Designing a minibinder against an IstB domain protein

This site asks a binder to cover exposed hydrophobic side chains while also accommodating the polar backbone of a strand and its neighbouring loops. It belongs to the IstB domain-containing ATP-binding protein of Calderihabitans maritimus. All structures and outcomes here are computed predictions, untested by experiment.

Target: MGTGKTHLAIALGIRACTEGKTVRFYRCLDLVNFLLESHRQGQLGKAMDALKKADLLIIDEPGFVPLHRDGAALLFNVVAQAYERQSIIVTSNLQFGK

Starting binder: SKYYAKMALRNSIGFDGKEGLVLFIFVFDEDDYLVQLLPIDVEGLSVDEAVEKVKEQLKENGLDDDDDLQELLDAAKEFLSQ

Predicted structure:
């Protein structure tokens, strides 16, 4: 029940795949860690290019884990990119407070 | 205020499976930790309707302080009015 949005996002992803679209699903923390590591290795551009190729990105944050500024900035850039043809679904269960 | 926000507005897919305008709100605390990320379907909404939807989502996720809430809502209204 607390994963209702995640279930809907997965269903939308499956539908997009049946329509021939490319879909990538990432847990938010895994994506952020991948981008941070790619940045440390001088490969952030390649990582971002690979993300841009998907027709649909699904970013799932099922847990309550605040992200530090550096990781959050990379995630914001993924979401805020100017490529309008890519769709992004974010499911977030972050809560205010501790 | 204890919080500030960064916002992006772009066409994407809402949970109803339809393409439409989605407001993404990243809320940071004063230590620059991301403490909230809201994807809000605003397609076809007026600015005031969208801001009301933001208010509902912030409260649902636990933001109860009226001053903090109003500051984020003012920021959303200014962003959406550009």
């Amino acid at each position: 029940m607390g994963t209702g949005k995640t279930h809907l996002a997965i269903a939308l992803g499956i539908r997009a795949c049946t329509e021939g679209k490319t879909v990538r699903f990432y847990r938010c923390l895994d994506l952020v860690n991948f981008l941070l590591e790619s940045h440390r290795q001088g490969q952030l551009g390649k990582a971002m290019d690979a993300l841009k190729k998907a027709d649909l990105l699904i970013i799932d944050e099922p847990g309550f884990v605040p992200l530090h500024r550096d990781g959050a900035a990379l995630l914001f850039n993924v979401v805020a990119q100017a490529y309008e043809r890519q769709s992004i679904i974010v499911t977030s269960n972050l809560q205010f407070g501790k | 205020s204890k919080y500030y926000a960064k916002m992006a507005l772009r066409n994407s897919i809402g949970f109803d499976g339809k393409e439409g305008l989605v407001l993404f709100i990243f809320v940071f605390d004063e230590d620059d930790y991301l403490v909230q990320l809201l994807p809000i379907d605003v397609e076809g909404l007026s600015v005031d309707e969208a801001v009301e939807k933001v208010k509902e989502q912030l409260k649902e996720n636990g933001l109860d302080d009226d001053d903090d809430l109003q500051e984020l809502l003012d920021a959303a209204k200014e962003f959406l009015s550009q």

The 82-residue binder lays its sheet against the target helix bearing L75, F76 and V79. Its first strand meets target I88, its D32–L34 loop follows target P66–R69, and several side chains gather around target F96. Each variant is made from the best design so far, the parent sequence. Target residues are labelled as such; all others are the binder's.

As a result of F28->Q + V35->I + L63->V, much predicted affinity is lost. Originally F28 touches target A72, while V35 and L63 flank target F96. The variant cannot be placed reliably, so disturbed packing at either patch is only an inference.

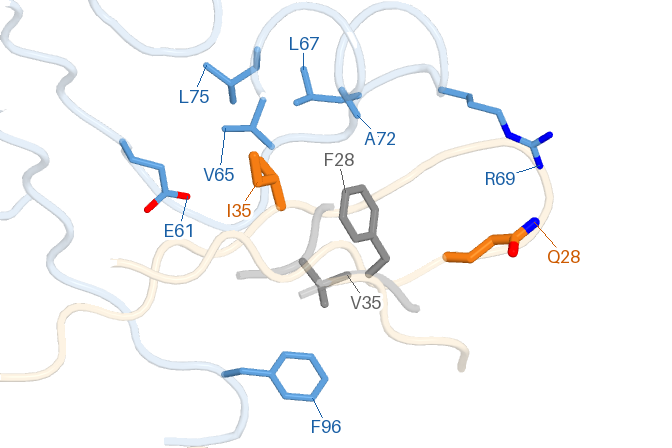
V35->I and F28->Q near target A72 and F96, with old side chains gray, new ones orange and target residues blue. Each close-up shows one of several predicted models, with close polar atoms joined by dashes; the text counts only contacts that most of the models share.

Due to N11->R + E19->R + F26->K, the modelled interaction is severely undermined. N11 and E19 only graze the target, but F26 rests on target L75, F76 and V79. No dependable pose emerges; burying a charged lysine there is a likely cost.

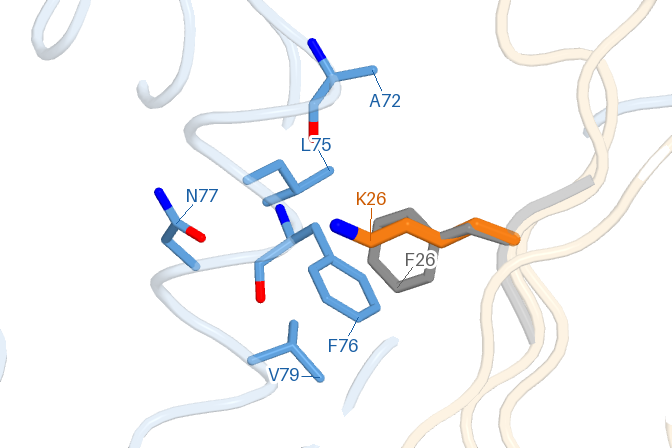
F26->K, overlaid on the earlier pose, near target L75, F76 and V79.

In silico, the S12->G + F15->S + L45->M variant's affinity improves, making it the parent sequence. G12 gives up a hydrogen bond to target I88, S15 sheds packing against target K5, L8, I89 and T91, and M45 makes no lasting contact. However, N11 now pairs backbone to backbone with target I88, suggesting that smaller side chains let the strand settle differently.

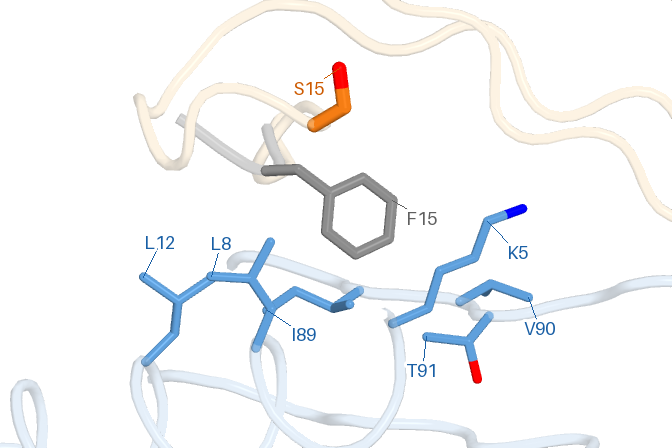
F15->S beside target K5, L8, I89 and T91.

As a result of R10->V + P39->F, predicted affinity falls sharply. Valine keeps contact with target V79 and A82 but loses the hydrogen bond to the latter. F39 reaches target T91 as well as V90, while L37 loses its bond to target S92, perhaps because the bulky ring displaces the third strand.

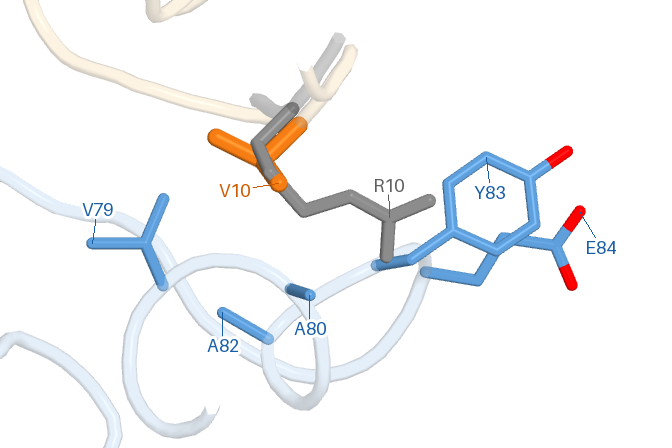
R10->V beside target V79, A82 and Y83.

Due to F26->Y + Q36->R + L58->M, the computed interaction is badly weakened. Q36 and L58 normally touch target F96, and F26 sits on the target's hydrophobic helix. Tyrosine's hydroxyl may find no partner there, although the variant's placement is too uncertain to tell.

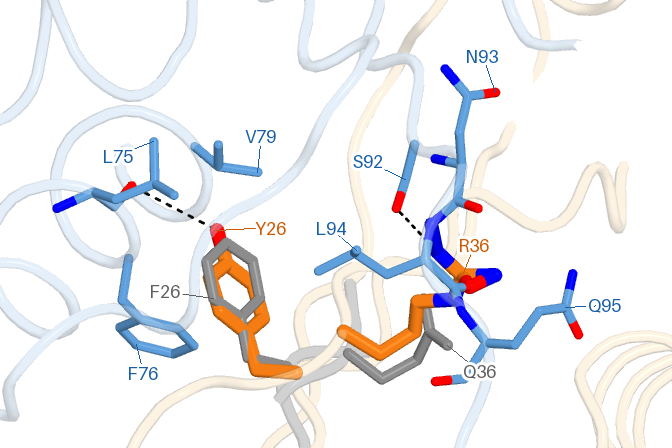
Q36->R and F26->Y with target L75, F76, V79 and L94.

In silico, the M7->L + L9->I variant's affinity is on par with the parent sequence, which stays. Position 7 still just brushes target F76 and position 9 has no stable contact, so these conservative substitutions hardly alter the interface.

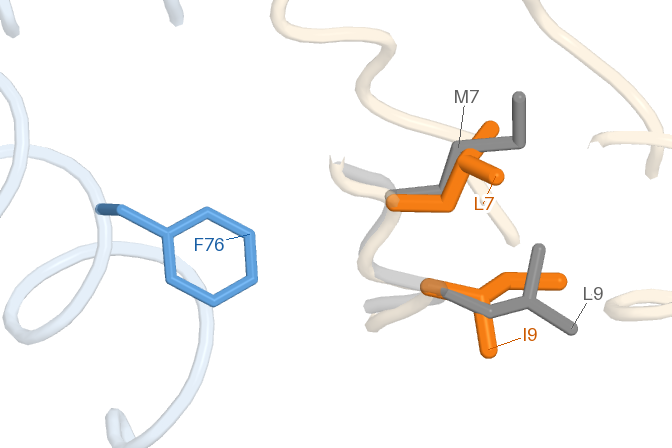
M7->L and L9->I with target F76.

As a result of K6->R + G17->L + D66->E, predicted affinity is neither gained nor lost, and nothing is kept. Arginine lies against target F76 as lysine does, L17 picks up target L8, and E66 stays off the interface. Elsewhere, I13 gains a backbone bond while it and L34 lose some packing, so the changes may cancel.

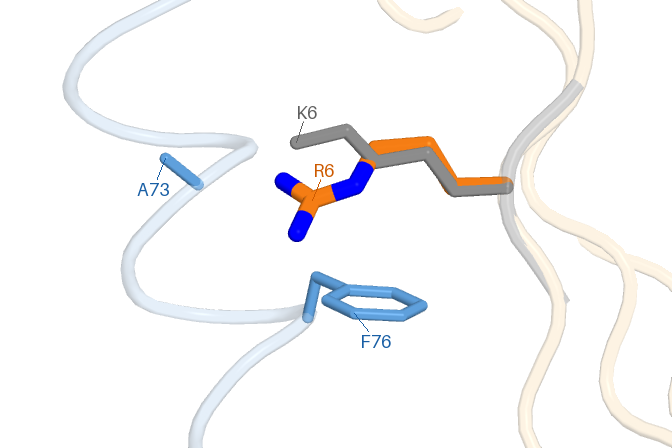
K6->R beside target A73 and F76.

With Q36->R + N61->D, the modelled interaction is undisturbed, and the parent sequence stands. R36 retains its hold on target L94 and F96 and adds a hydrogen bond to target S92. D61 preserves the bond to target F96, which runs through the backbone and needs no side-chain amide.

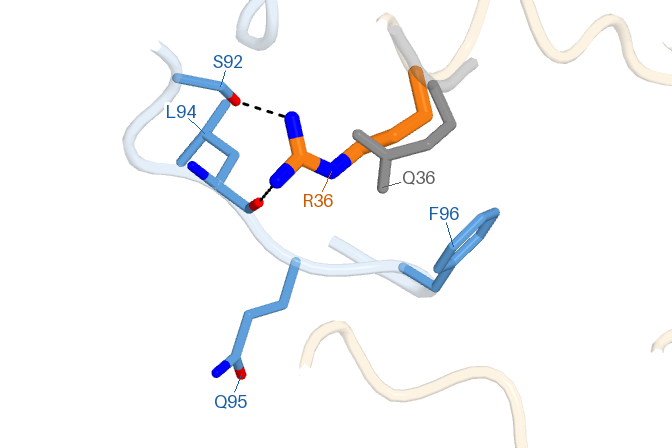
Q36->R beside target S92, L94 and F96.

In silico, the F28->R + L34->I + N61->L variant's affinity declines steeply. I34 and L61 keep their predecessors' contacts, and R28 even adds a hydrogen bond to target A72. But D32 loses its backbone bond and salt bridge to target R69; possibly the new positive charge unsettles that loop.

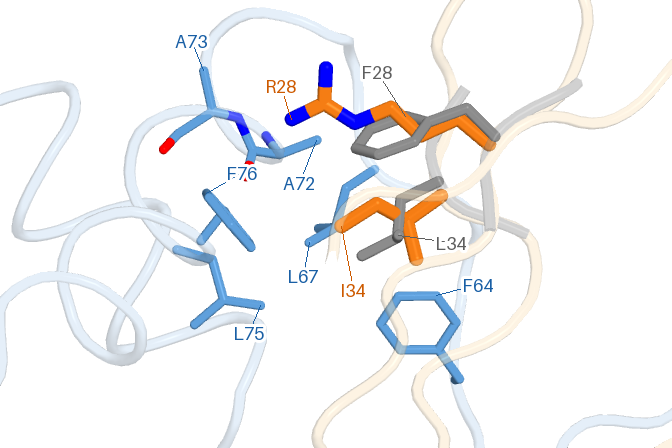
L34->I and F28->R near target F64, L67 and A72.

As a result of K6->T + S15->F + V27->I, predicted affinity is lost. T6 and I27 still touch target F76 and F96 respectively, and the restored phenylalanine meets target L8. A8 slips away from target A80, but the contacts single out no cause.

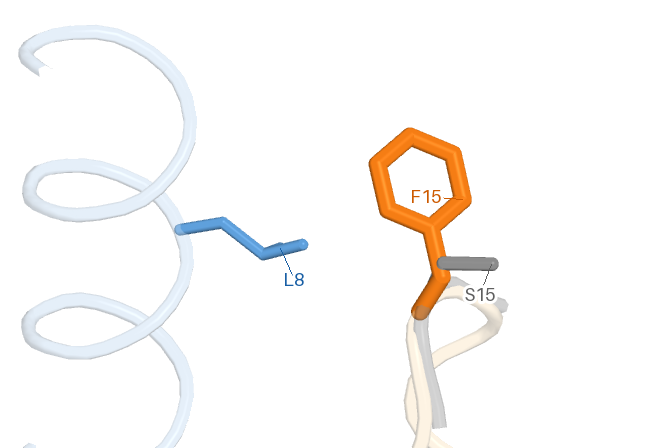
S15->F beside target L8.

Due to K6->R + R10->A, the computed interaction is reinforced, and both enter the parent sequence. R6 stays on target F76. Alanine surrenders arginine's packing and its bond to target A82, while neighbouring L9 gains target Y83. Since K6->R appears earlier in a neutral variant, relief of crowding at position 10 is plausible, though not isolated.

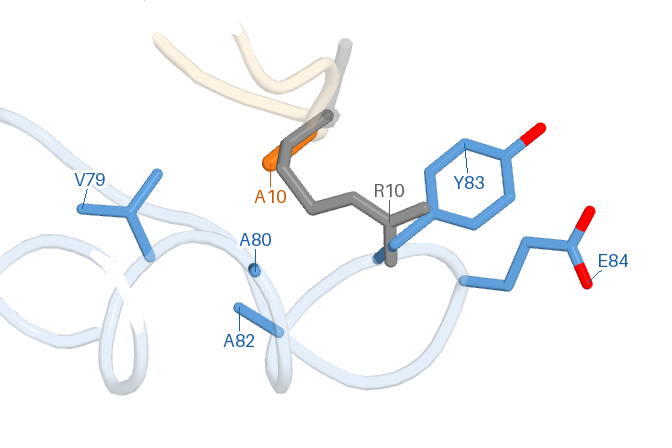
R10->A beside target V79, A82 and Y83.

In silico, the M7->L + Q36->N + Q57->E variant's affinity matches that of the parent sequence, and it is set aside. The shorter asparagine keeps target F96 but loses hydrogen bonds to target S92 and L94, which therefore seem dispensable. Positions 7 and 57 make little or no contact.

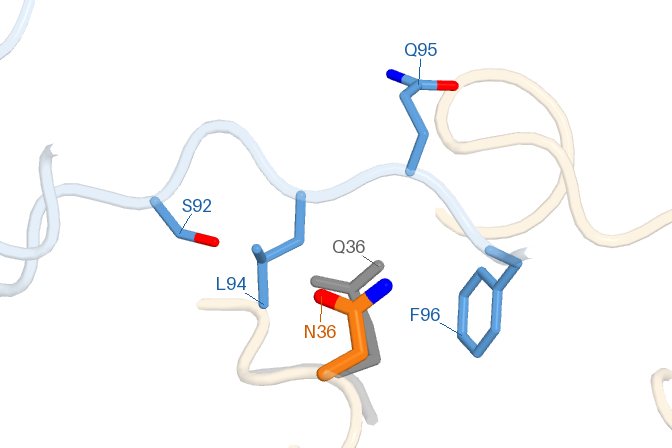
Q36->N beside target S92, L94 and F96.

As a result of F26->V + D31->T + D32->T, predicted affinity drops greatly, leaving no trustworthy pose. Valine probably cannot span target L75, F76 and V79 as the ring does. The aspartates' backbone bonds to target H68 and R69 are also at risk, and threonine cannot replace D32's salt bridge.

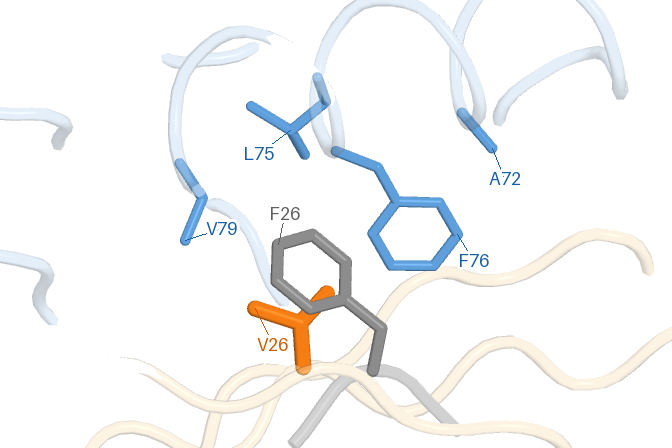
F26->V beside target L75, F76 and V79.

Due to Y3->W + G17->V + L37->P, the modelled interaction is deeply undermined. In the parent sequence, Y3 touches target F96, G17 skims target L12, and L37 lies on target V90 with a backbone bond to target S92. Proline lacks an amide hydrogen and may disrupt that strand, but no credible complex is available to confirm this.

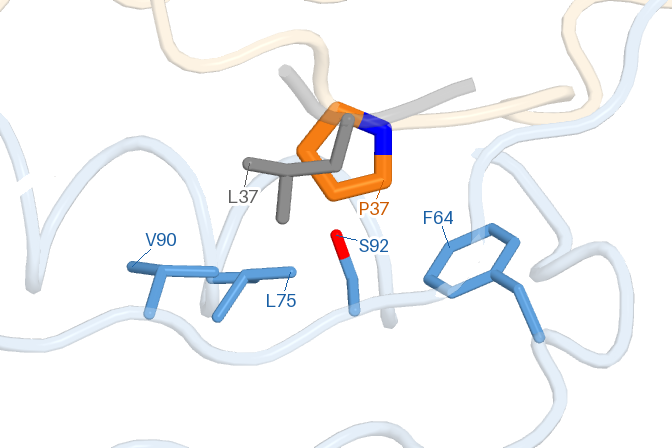
L37->P beside target V90 and S92.

In silico, the I13->W + F26->D + P39->V variant's affinity falls far below that of the parent sequence. W13 adds target R15 to its contacts and V39 closes on target V90, but D26 all but lets go of the helix. A short carboxylate is costly to desolvate and covers little, which probably outweighs the added packing.

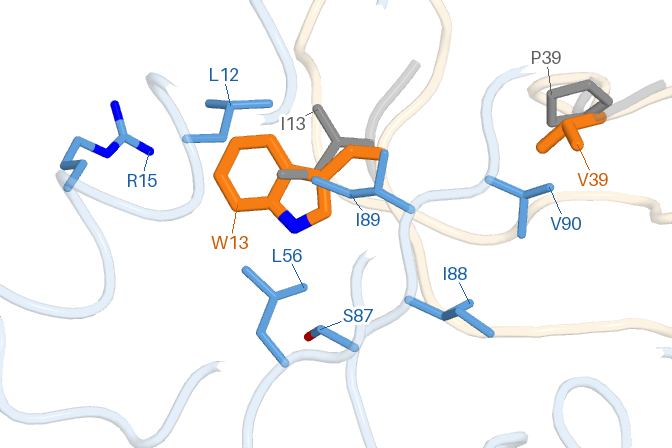
I13->W and P39->V near target L12, R15, I89 and V90.

As a result of Q36->N + D41->N + K77->Y, predicted affinity is gained, and all three join the parent sequence. N36 rests against target L94 and F96 without glutamine's hydrogen bonds, and neither N41 nor Y77 engages the target steadily. The contacts do not explain the gain, and the earlier variant containing Q36->N shows none.

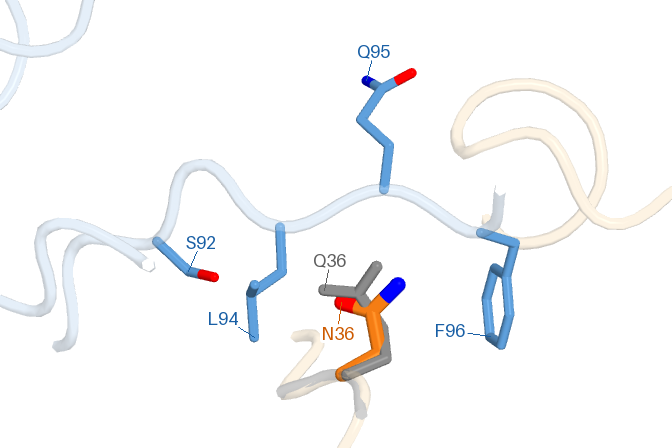
Q36->N among target S92, L94, Q95 and F96.

Due to R6->K + A8->P, the computed interaction is weakened. Lysine keeps target F76, and proline adds target V79 to alanine's contacts. I suspect the cost lies in the backbone, since proline fits poorly within a strand.

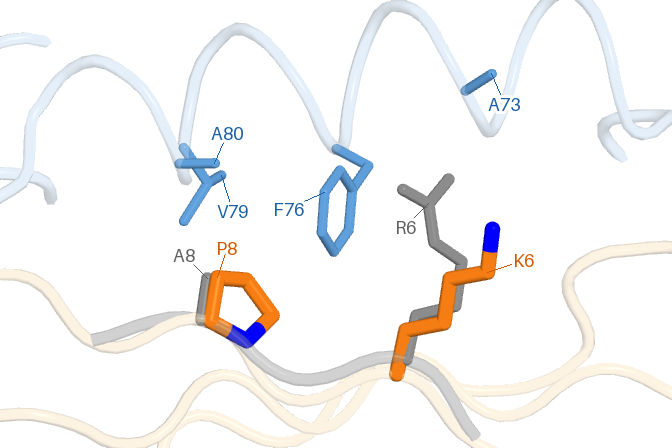
A8->P and R6->K near target F76, V79 and A80.

In silico, the L9->M + D32->E variant's affinity is level with the parent sequence, which is retained. Methionine takes over leucine's contact with target Y83. Glutamate keeps the backbone bond to target R69 and adds a salt bridge, perhaps worth little in competition with water.

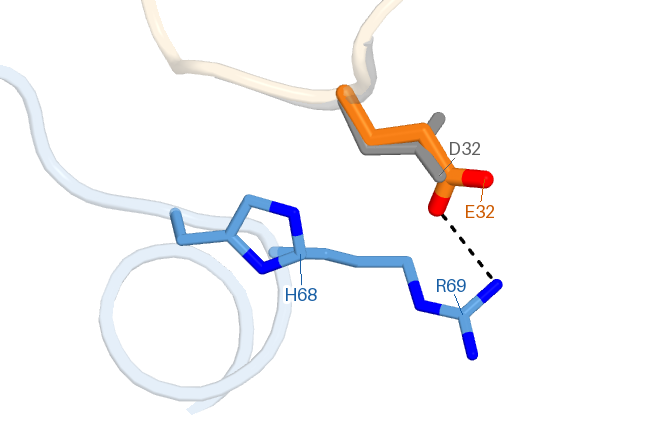
D32->E beside target H68 and R69.

As a result of D32->W + Y33->R + N61->Y, a great deal of predicted affinity is lost. The binder shifts: W32 loses the backbone bond to target R69, and R33 trades target P66 and H68 for L67. Y61, V27 and N36 all part from target F96. Disturbing both regions together probably accounts for the size of the loss.

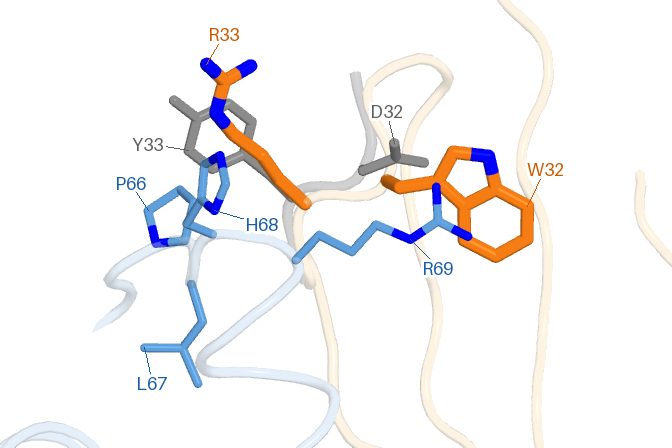
D32->W and Y33->R along target P66, L67, H68 and R69.

The best design carries K6->R + R10->A + S12->G + F15->S + Q36->N + D41->N + L45->M + K77->Y. Its interface is modelled with confidence, and it is predicted to bind far better than the starting binder.

Final binder: SKYYARMALANGIGSDGKEGLVLFIFVFDEDDYLVNLLPINVEGMSVDEAVEKVKEQLKENGLDDDDDLQELLDAAYEFLSQ

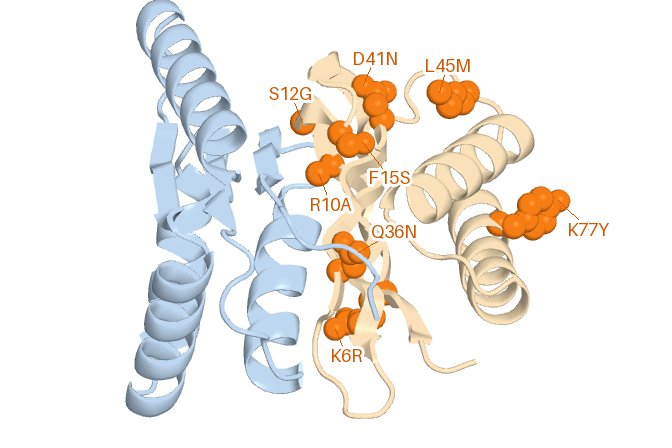
The final complex, with the target pale blue, the binder pale orange and side chains that differ from the start as orange spheres.

The predictions favor a hydrophobic sheet face against the target helix: phenylalanines at 24, 26 and 28, alanine at 8, leucine or methionine at 9, and a long arginine or lysine at 6 along target F76. Every variant replacing F26 or F28 fares far worse, though always alongside other substitutions. They also favor keeping Y3, V27, L58 and L63 around target F96, and preserving backbone bonds from positions 11, 32, 34 and 61 to target I88, R69, L67 and F96 respectively. An acidic residue suits 32, a small polar one suits 61, and 36 accepts several polar side chains.

Small residues at 10, 12 and 15 accompany predicted gains, whereas extra contacts alone promise little. The predictions argue against proline at strand positions 8 and 37, charged or polar replacements for the central phenylalanines, and combinations that pull the binder away from target R69 or F96.